The target is a DUF192 domain-containing protein from Mesoaciditogaceae, possibly a single domain of it.

Target sequence: MSEKSREFFAEWLFDHKPEVVVINSIGMVEFFRIPFRISLKYIGNSYLFAVQIEKGERFELEIESDFNALCSDKYDAHTLLIVDSKSSIEIVEDYKV

Starting 92-residue minibinder: KKRFGLAVNFRELLGEGAAELLKEYRKDLIEYEKELEEEIEENPGEEAEALKQLANNVKRQIAFIEEIERKKEAGEKVSLEEIRKKVEAESN

Computed backbone of the complex, before any changes:
């Protein structure tokens, strides 16, 4: 599951131009707007999700190796969802609201 | 049907006058959870598993906010780390 989710993440980012990242976890909500770069790197037992603000701060979040990635064709193909047992990350292109 | 968490700095929510903002955020999360549960019923399978994880995370965020509200009403000291640990333990 995690390998397929990682592959889906990479494919989605290749085909899309994210404008917003929203991260939700217990007691934390972060909102990032371009310009930024995002990455998801395997670090041995988990993945490190990172948002690098251009000429600015870097936010990092460790994501469980069995995370799920989903893009719902029913609602909005412009949003990639990454979720594990603690956190959710929404990566959005064509953000209008 | 984009679903975003509100950009909220929880440390600011502990301040004077933030009670209404916290209440509004809690209300938004409750509505979001209901929409997720409806979507889960409509989409059985692997897609539903990711949505179930999201719904569980939203439930924990709601519980976190409720604990902050309880402590403030009781005049107790609010520690975000202690509340996070409590909510995580209860939602296993």
């Amino acid at each position: 599951m995690s390998e397929k989710s990682r592959e889906f993440f990479a494919e989605w980012l290749f085909d899309h131009k994210p404008e917003v990242v929203v991260i939700n976890s217990i007691g934390m909500v972060e909102f990032f707007r371009i310009p930024f770069r995002i990455s998801l790197k395997y670090i041995g037992n988990s993945y490190l999700f990172a948002v690098q603000i251009e000429k600015g701060e870097r936010f990092e979040l460790e994501i469980e190796s069995d995370f799920n990635a989903l893009c719902s064709d029913k609602y909005d193909a412009h949003t990639l969802l990454i979720v594990d047992s603690k956190s959710s990350i929404e990566i959005v292109e064509d953000y209008k609201v | 049907k984009k679903r975003f968490g509100l950009a909220v700095n929880f440390r600011e929510l502990l301040g004077e006058g933030a009670a209404e903002l916290l209440k509004e955020y809690r209300k938004d999360l409750i509505e979001y959870e209901k929409e997720l549960e409806e979507e889960i019923e409509e989409n059985p399978g692997e897609e539903a598993e990711a949505l179930k994880q999201l719904a569980n995370n939203v439930k924990r965020q709601i519980a976190f906010i409720e604990e902050i509200e309880r402590k403030k009403e009781a005049g107790e000291k609010v520690s975000l780390e202690e509340i996070r640990k409590k909510v995580e333990a209860e939602s296993n």

All structures and binding outcomes here are computed, and none has been measured.

Round 1 makes the binder edits E42R and L51F. Glu42, in helix 2, grazes the target's Lys74, and Leu51, in helix 3, rests on the target's Leu70. Against the target, the pair makes for a worse predicted binder than the starting design. No reliable pose emerges, but charge repulsion near Lys74 or crowding at Leu70 could be responsible.

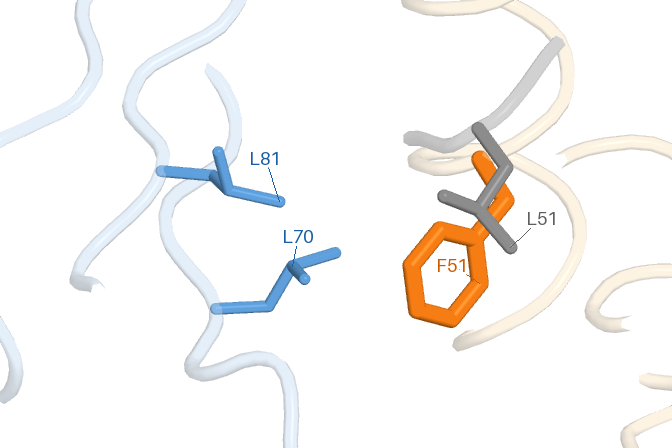
L51F beside the target's Leu70 and Leu81, with the old side chain gray, the new one orange and target residues blue. Throughout, dashed lines are the polar contacts of just the one model drawn; only those that persist from model to model count as bonds in the text.

Round 2 tries E47L and R84N. Glu47 contacts the target's Leu70, while Arg84, in helix 4, lies along the target's Ile26 and hydrogen-bonds to its backbone. The binder's predicted hold loosens sharply. Its placement is uncertain, though asparagine may be too short to reach Ile26.

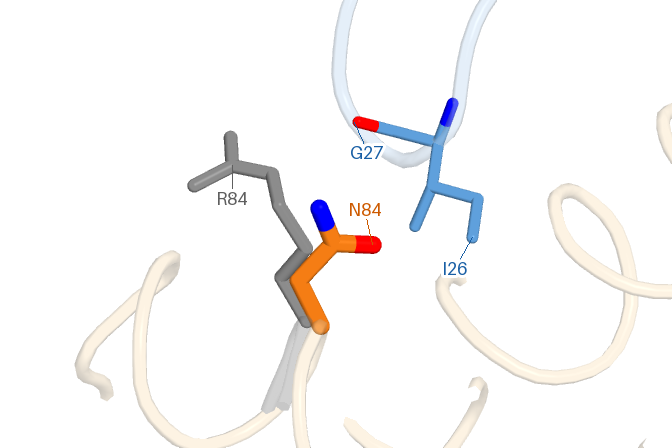
R84N, laid onto the earlier design's pose, near the target's Ile26 and Gly27.

Round 3 combines E47F, again at the Leu70 contact, with Q53H. Gln53 hydrogen-bonds to the target's Asn68 and touches its Val83 and Asp84. This binder is predicted to grip the target worse. The model cannot place it reliably, but either ring may fit poorly where a flexible chain sat.

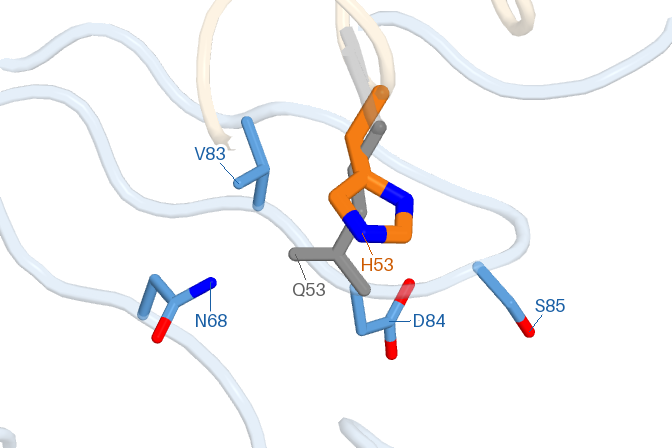
Q53H with the target's Asn68, Val83, Asp84 and Ser85.

Round 4 examines K2Y, R3Q, N43W and Q53H. Lys2 brushes the target's Asp76, Asp94 and Lys96, Arg3 brushes its Glu90, Asn43 hydrogen-bonds to its Lys74, and Gln53 to its Asn68. Predicted binding is greatly diminished, and no dependable pose results. Removing positive charge beside an acidic patch is one possible cause.

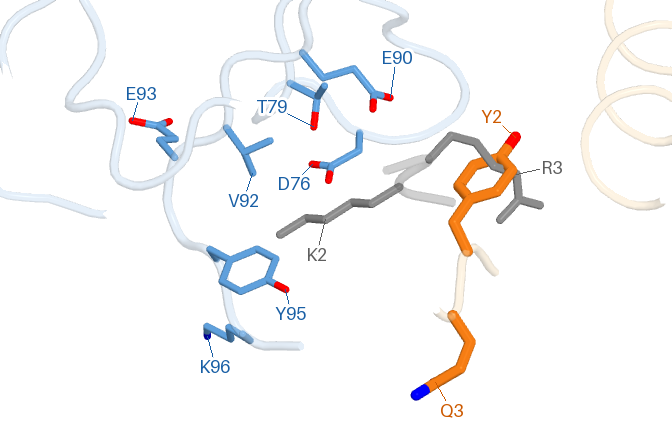
K2Y and R3Q, laid onto the earlier design's pose, near the target's Asp76, Glu90 and Lys96.

Round 5 introduces E39S and F64L. Glu39 lies against the target's Tyr75, and Phe64 covers its Ile26 and Gly27. The variant is predicted to bind far less tightly. Its position is unresolved, but leucine may cover that loop less well than a flat ring.

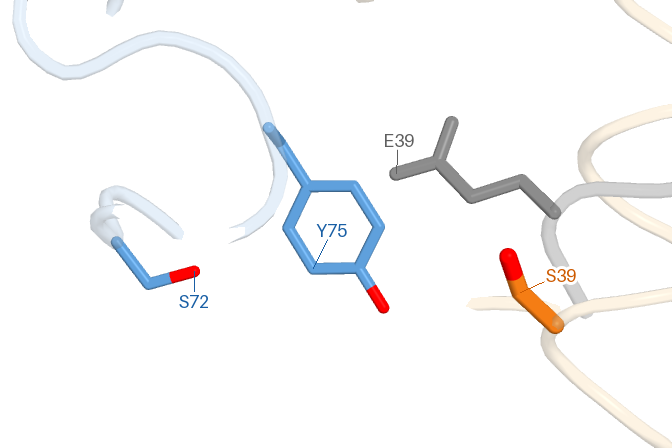
E39S near the target's Ser72 and Tyr75.

Round 6 pairs E39P with N43D, replacing the residues that touch the target's Tyr75 and Lys74, respectively. The predicted effect on binding is stabilizing, and this variant becomes the working design. Pro39 settles against Lys74, which Asp43 only grazes. Elsewhere, the binder's Arg3 and Glu47 gain hydrogen bonds to the target's Thr79 and Ser72, and its Leu54 reaches Tyr75. Proline may reshape the end of helix 2 while aspartate complements the lysine's charge, but their effects cannot be separated.

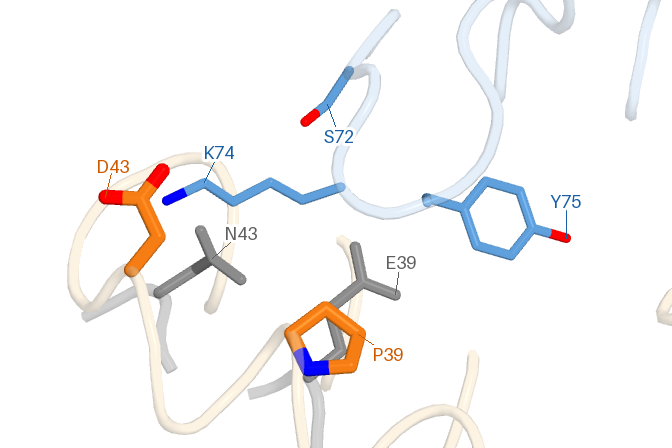
E39P and N43D with the target's Ser72, Lys74 and Tyr75.

Round 7 applies G5S, V8L, A50V and Q53L. Gly5 has no steady contact, Val8 skims the target's Val29, Ala50 meets its Asn68 and Leu70, and Gln53 still bonds to Asn68. Together they make for a better predicted binder, and all four enter the working design. Ser5 stays clear of the target, Leu8 reaches its Phe31, and Val50 adds its Val83, which Leu53 also touches. The binder's Arg11 gains a salt bridge to the target's Glu30. Fuller burial of nonpolar strand residues probably outweighs the lost hydrogen bond.

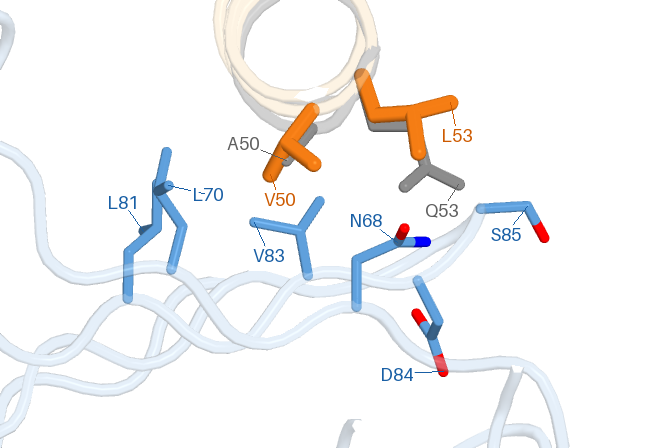
A50V and Q53L with the target's Asn68, Leu70 and Val83.

Round 8 makes F4L, L53E, F64L and R84Q. Phe4 sits among the target's Val22, Glu90, Val92 and Tyr95, Leu53 meets its Val83, and Phe64 and Arg84 both touch its Ile26. The predicted hold loosens greatly relative to the working design. No trustworthy pose remains, plausibly because several nonpolar contacts are disturbed at once.

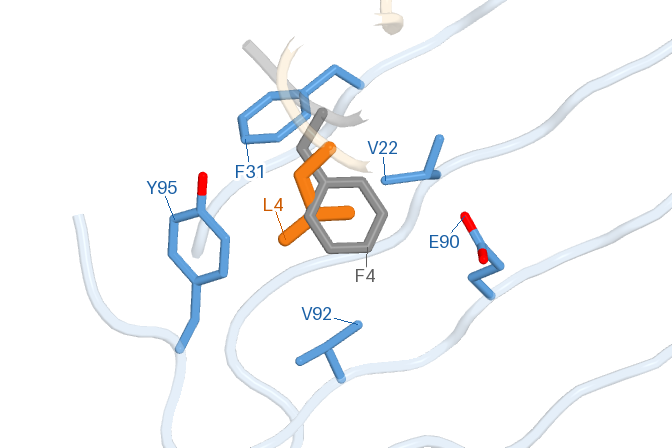
F4L among the target's Val22, Phe31, Glu90, Val92 and Tyr95.

Round 9 tests L51Y and R60Y. Leu51 touches the target's Leu70 and Tyr75, while Arg60 lies on its Ile26 and hydrogen-bonds to its Ser85 backbone. The predicted grip is worse. Both tyrosines keep the nonpolar contacts, but the Ser85 bond disappears and the binder's Leu53 leaves Val83. These losses may explain the decline.

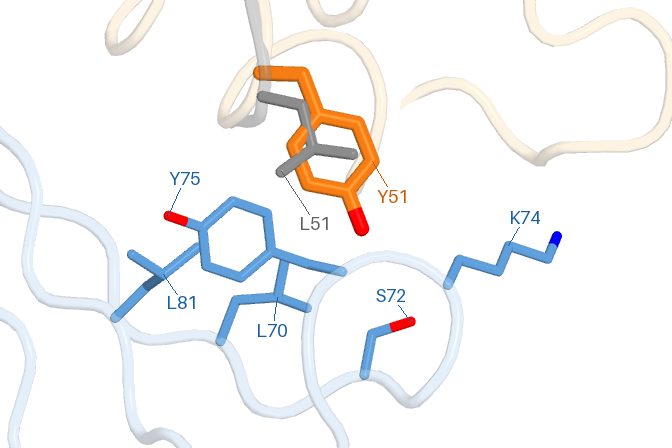
L51Y with the target's Leu70, Tyr75 and Leu81.

Round 10 examines R3K and F10Y. Arg3 forms salt bridges with the target's Asp76 and Glu90 and a hydrogen bond to its Tyr75, while Phe10 spans its Gly27, Met28 and Val29. Predicted binding is diminished. Lys3 keeps the salt bridges but bonds to Thr79 instead of Tyr75, and Tyr10 loses Val29. The binder's Phe4 and Leu8 lose the target's Val92 and Phe31. A looser helix 1 apparently outweighs gains by the binder's Tyr25 and Gln61.

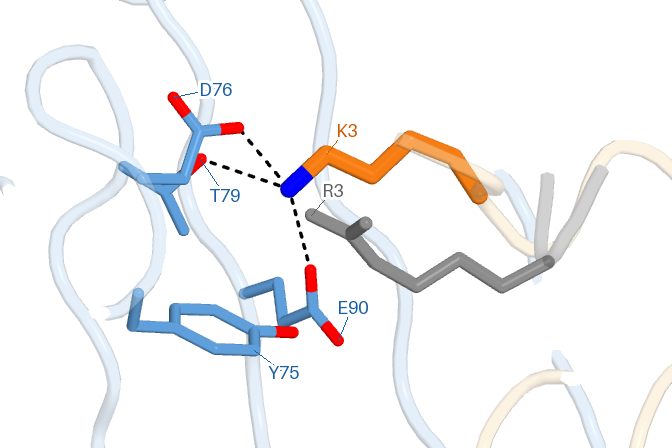
R3K with the target's Tyr75, Asp76, Thr79 and Glu90.

Round 11 brings L8R and F64S. Leu8 rests on the target's Phe31, and Phe64 on its Ile26 and Gly27. The variant is expected to bind much less tightly than the working design. Arg8 only skims Val29, Ser64 hardly reaches Ile26, and the binder's Arg11 loses its salt bridge. The polar replacements probably leave both nonpolar patches uncovered.

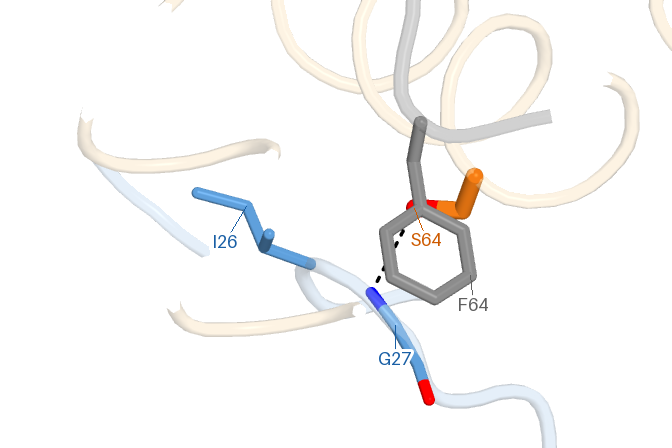
F64S beside the target's Ile26 and Gly27.

Round 12 makes F4Y and F10I, at the rings that meet the target's Val22 patch and its Gly27 to Val29 stretch. The pair is predicted to destabilize binding. Tyr4 retains only Tyr95 and Ile10 only Gly27, while the binder's Leu8 and Arg11 lose their partners. Despite small gains elsewhere, helix 1 seems to seat less well with the added hydroxyl and the smaller, branched side chain.

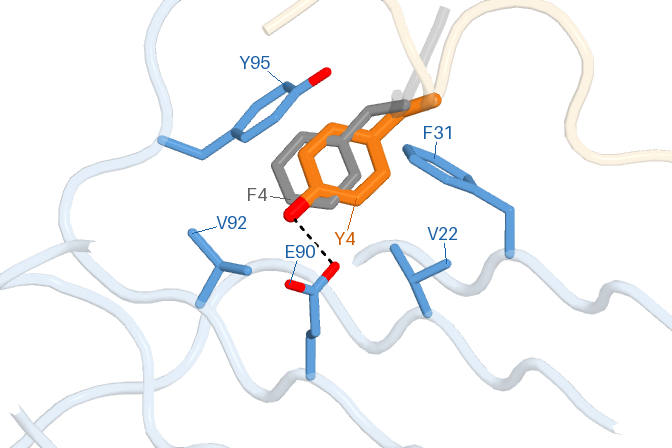
F4Y among the target's Val22, Glu90, Val92 and Tyr95.

Round 13 combines R3N, L36V, P39E and V87W. Arg3 engages the target's Tyr75, Asp76 and Glu90, Leu36 touches its Tyr75, Pro39 lightly meets its Lys74, and Val87 contacts its Ile26. The set makes for a far worse predicted binder. Without a reliable pose the cause is unclear, although asparagine cannot replace arginine's salt bridges.

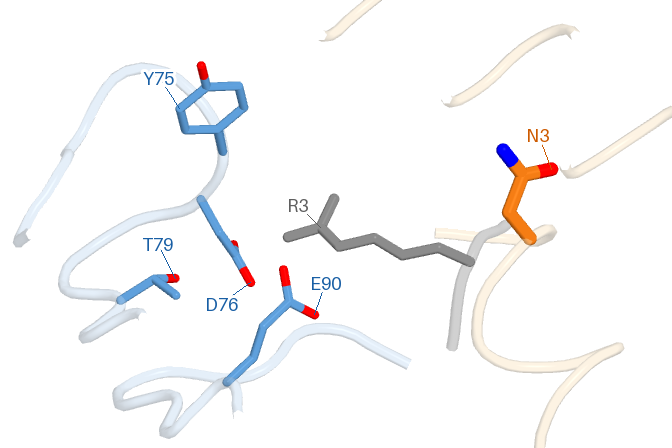
R3N near the target's Tyr75, Asp76 and Glu90.

Round 14 tries L53Y and L54Q. Leu53 touches the target's Val83, and Leu54 its Tyr75 and Leu81. The predicted hold loosens markedly. The binder cannot be placed with confidence, perhaps because a polar amide and a bulky ring suit this largely nonpolar surface poorly.

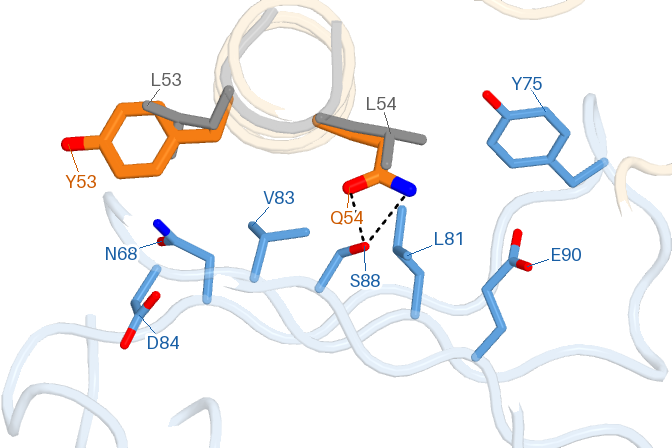
L54Q and L53Y near the target's Tyr75, Leu81 and Val83.

Round 15 introduces E16P, in a loop, and I68V, in helix 3. Neither original residue has a steady target contact. This binder is predicted to grip better, and both edits join the working design. The new residues also stay off the target, and the binder's Leu53 slips from Val83, so contacts do not explain the gain. A stiffer loop or altered internal packing is possible.

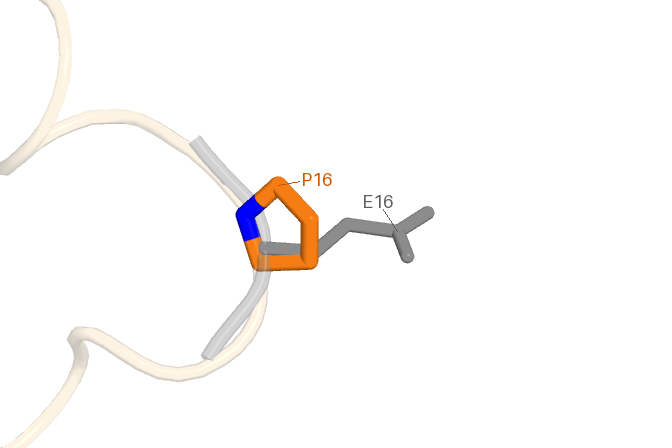
E16P, with no target residue close enough to be drawn.

Round 16 examines L53N and F64V. Leu53 now only grazes the target's Asn68 and Val83, while Phe64 still covers its Ile26 and Gly27. Predicted binding is strongly diminished. Asn53 remains peripheral, and Val64 loses Ile26. The binder's Arg3 gains contacts, but its Phe4, Tyr32 and Asn57 lose theirs with the target's Glu90, Tyr75 and Ser88. Every variant lacking Phe64 fares far worse, which suggests the ring matters, though it is never changed alone.

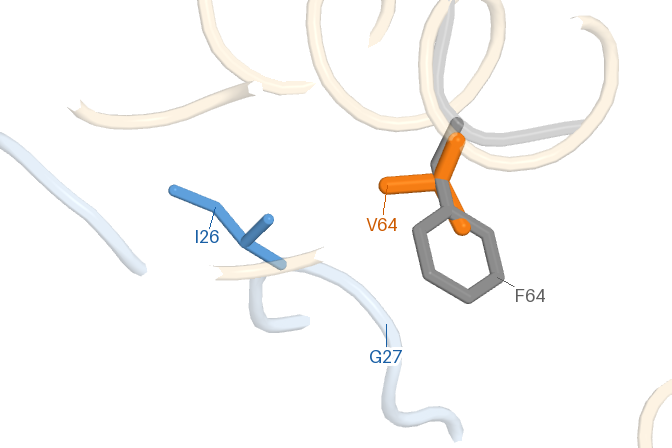
F64V beside the target's Ile26 and Gly27.

Round 17 applies F4Y, A7I, D43E and E47Q. Phe4 occupies the target's Val22 patch, and Ala7 skims its Val29 and Phe31. Asp43 now forms a salt bridge with the target's Lys74, while Glu47 touches its Leu70 and bonds to its Ser72. The variant is predicted to bind less tightly than the working design. Ile7 reaches Phe31, but Tyr4 keeps only Val22. Glu43 takes over the Ser72 bond from position 47, loses the salt bridge and approaches the target's like-charged Asp73. Reduced ring contact and a poorer charge match probably outweigh new contacts from helix 2.

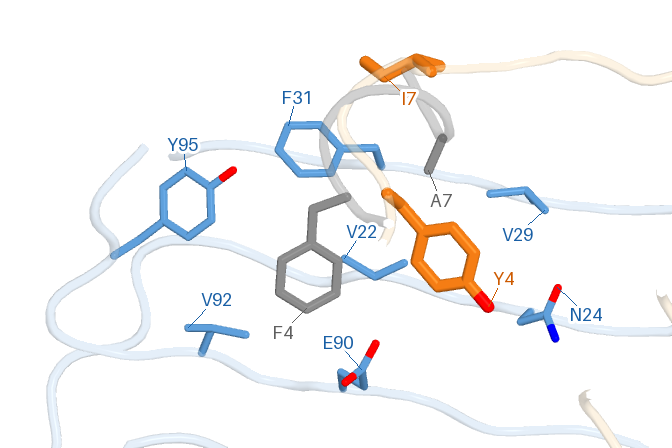
F4Y and A7I with the target's Val22, Val29, Phe31 and Tyr95.

The best design overall comes from round 15 and carries G5S, V8L, E16P, E39P, N43D, A50V, Q53L and I68V. It is predicted to bind far better than the start, with a confidently modelled interface.

Final sequence: KKRFSLALNFRELLGPGAAELLKEYRKDLIEYEKELEEPIEEDPGEEAEVLKLLANNVKRQIAFIEEVERKKEAGEKVSLEEIRKKVEAESN

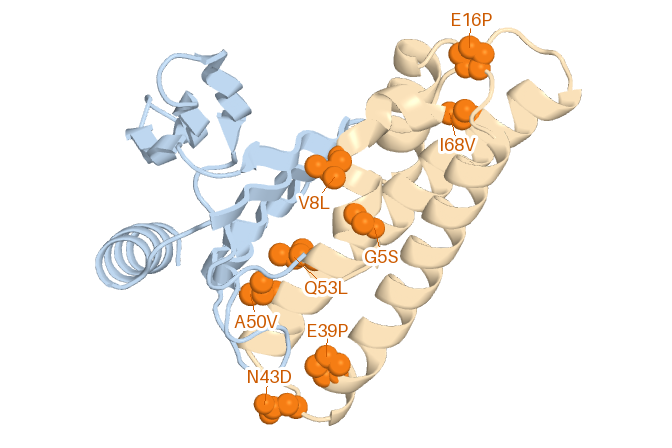
The final complex, with the target pale blue, the binder pale orange and side chains that differ from the start as orange spheres.

The predictions favor nonpolar cover for this target's strands and its Ile26 loop, although edits always come in groups and individual preferences are inferred. On the binder, phenylalanine suits position 4 against the target's Val22, Val92 and Tyr95, position 10 along Gly27 to Val29, and position 64 over Ile26 and Gly27. Medium aliphatic side chains suit position 8 at the target's Phe31, and positions 50, 51 and 54 across its Leu70, Tyr75, Leu81 and Val83, with leucine nearby at 53.

Around these, the models favor matched polar partners. The binder's Lys1, Arg3, Arg11 and Asp43 pair with the target's Asp76, Glu90, Glu30 and Lys74, respectively, with Pro39 also against Lys74 and Glu47 bonding to Ser72. The binder's Asn57, Arg60 and Gln61 hydrogen-bond to target backbone, and its long Arg84 flanks Ile26. The predictions disfavor shrinking or hydroxylating the phenylalanines, placing rings at 47, 51 or 53, making the leucines polar, and shortening the interface arginines.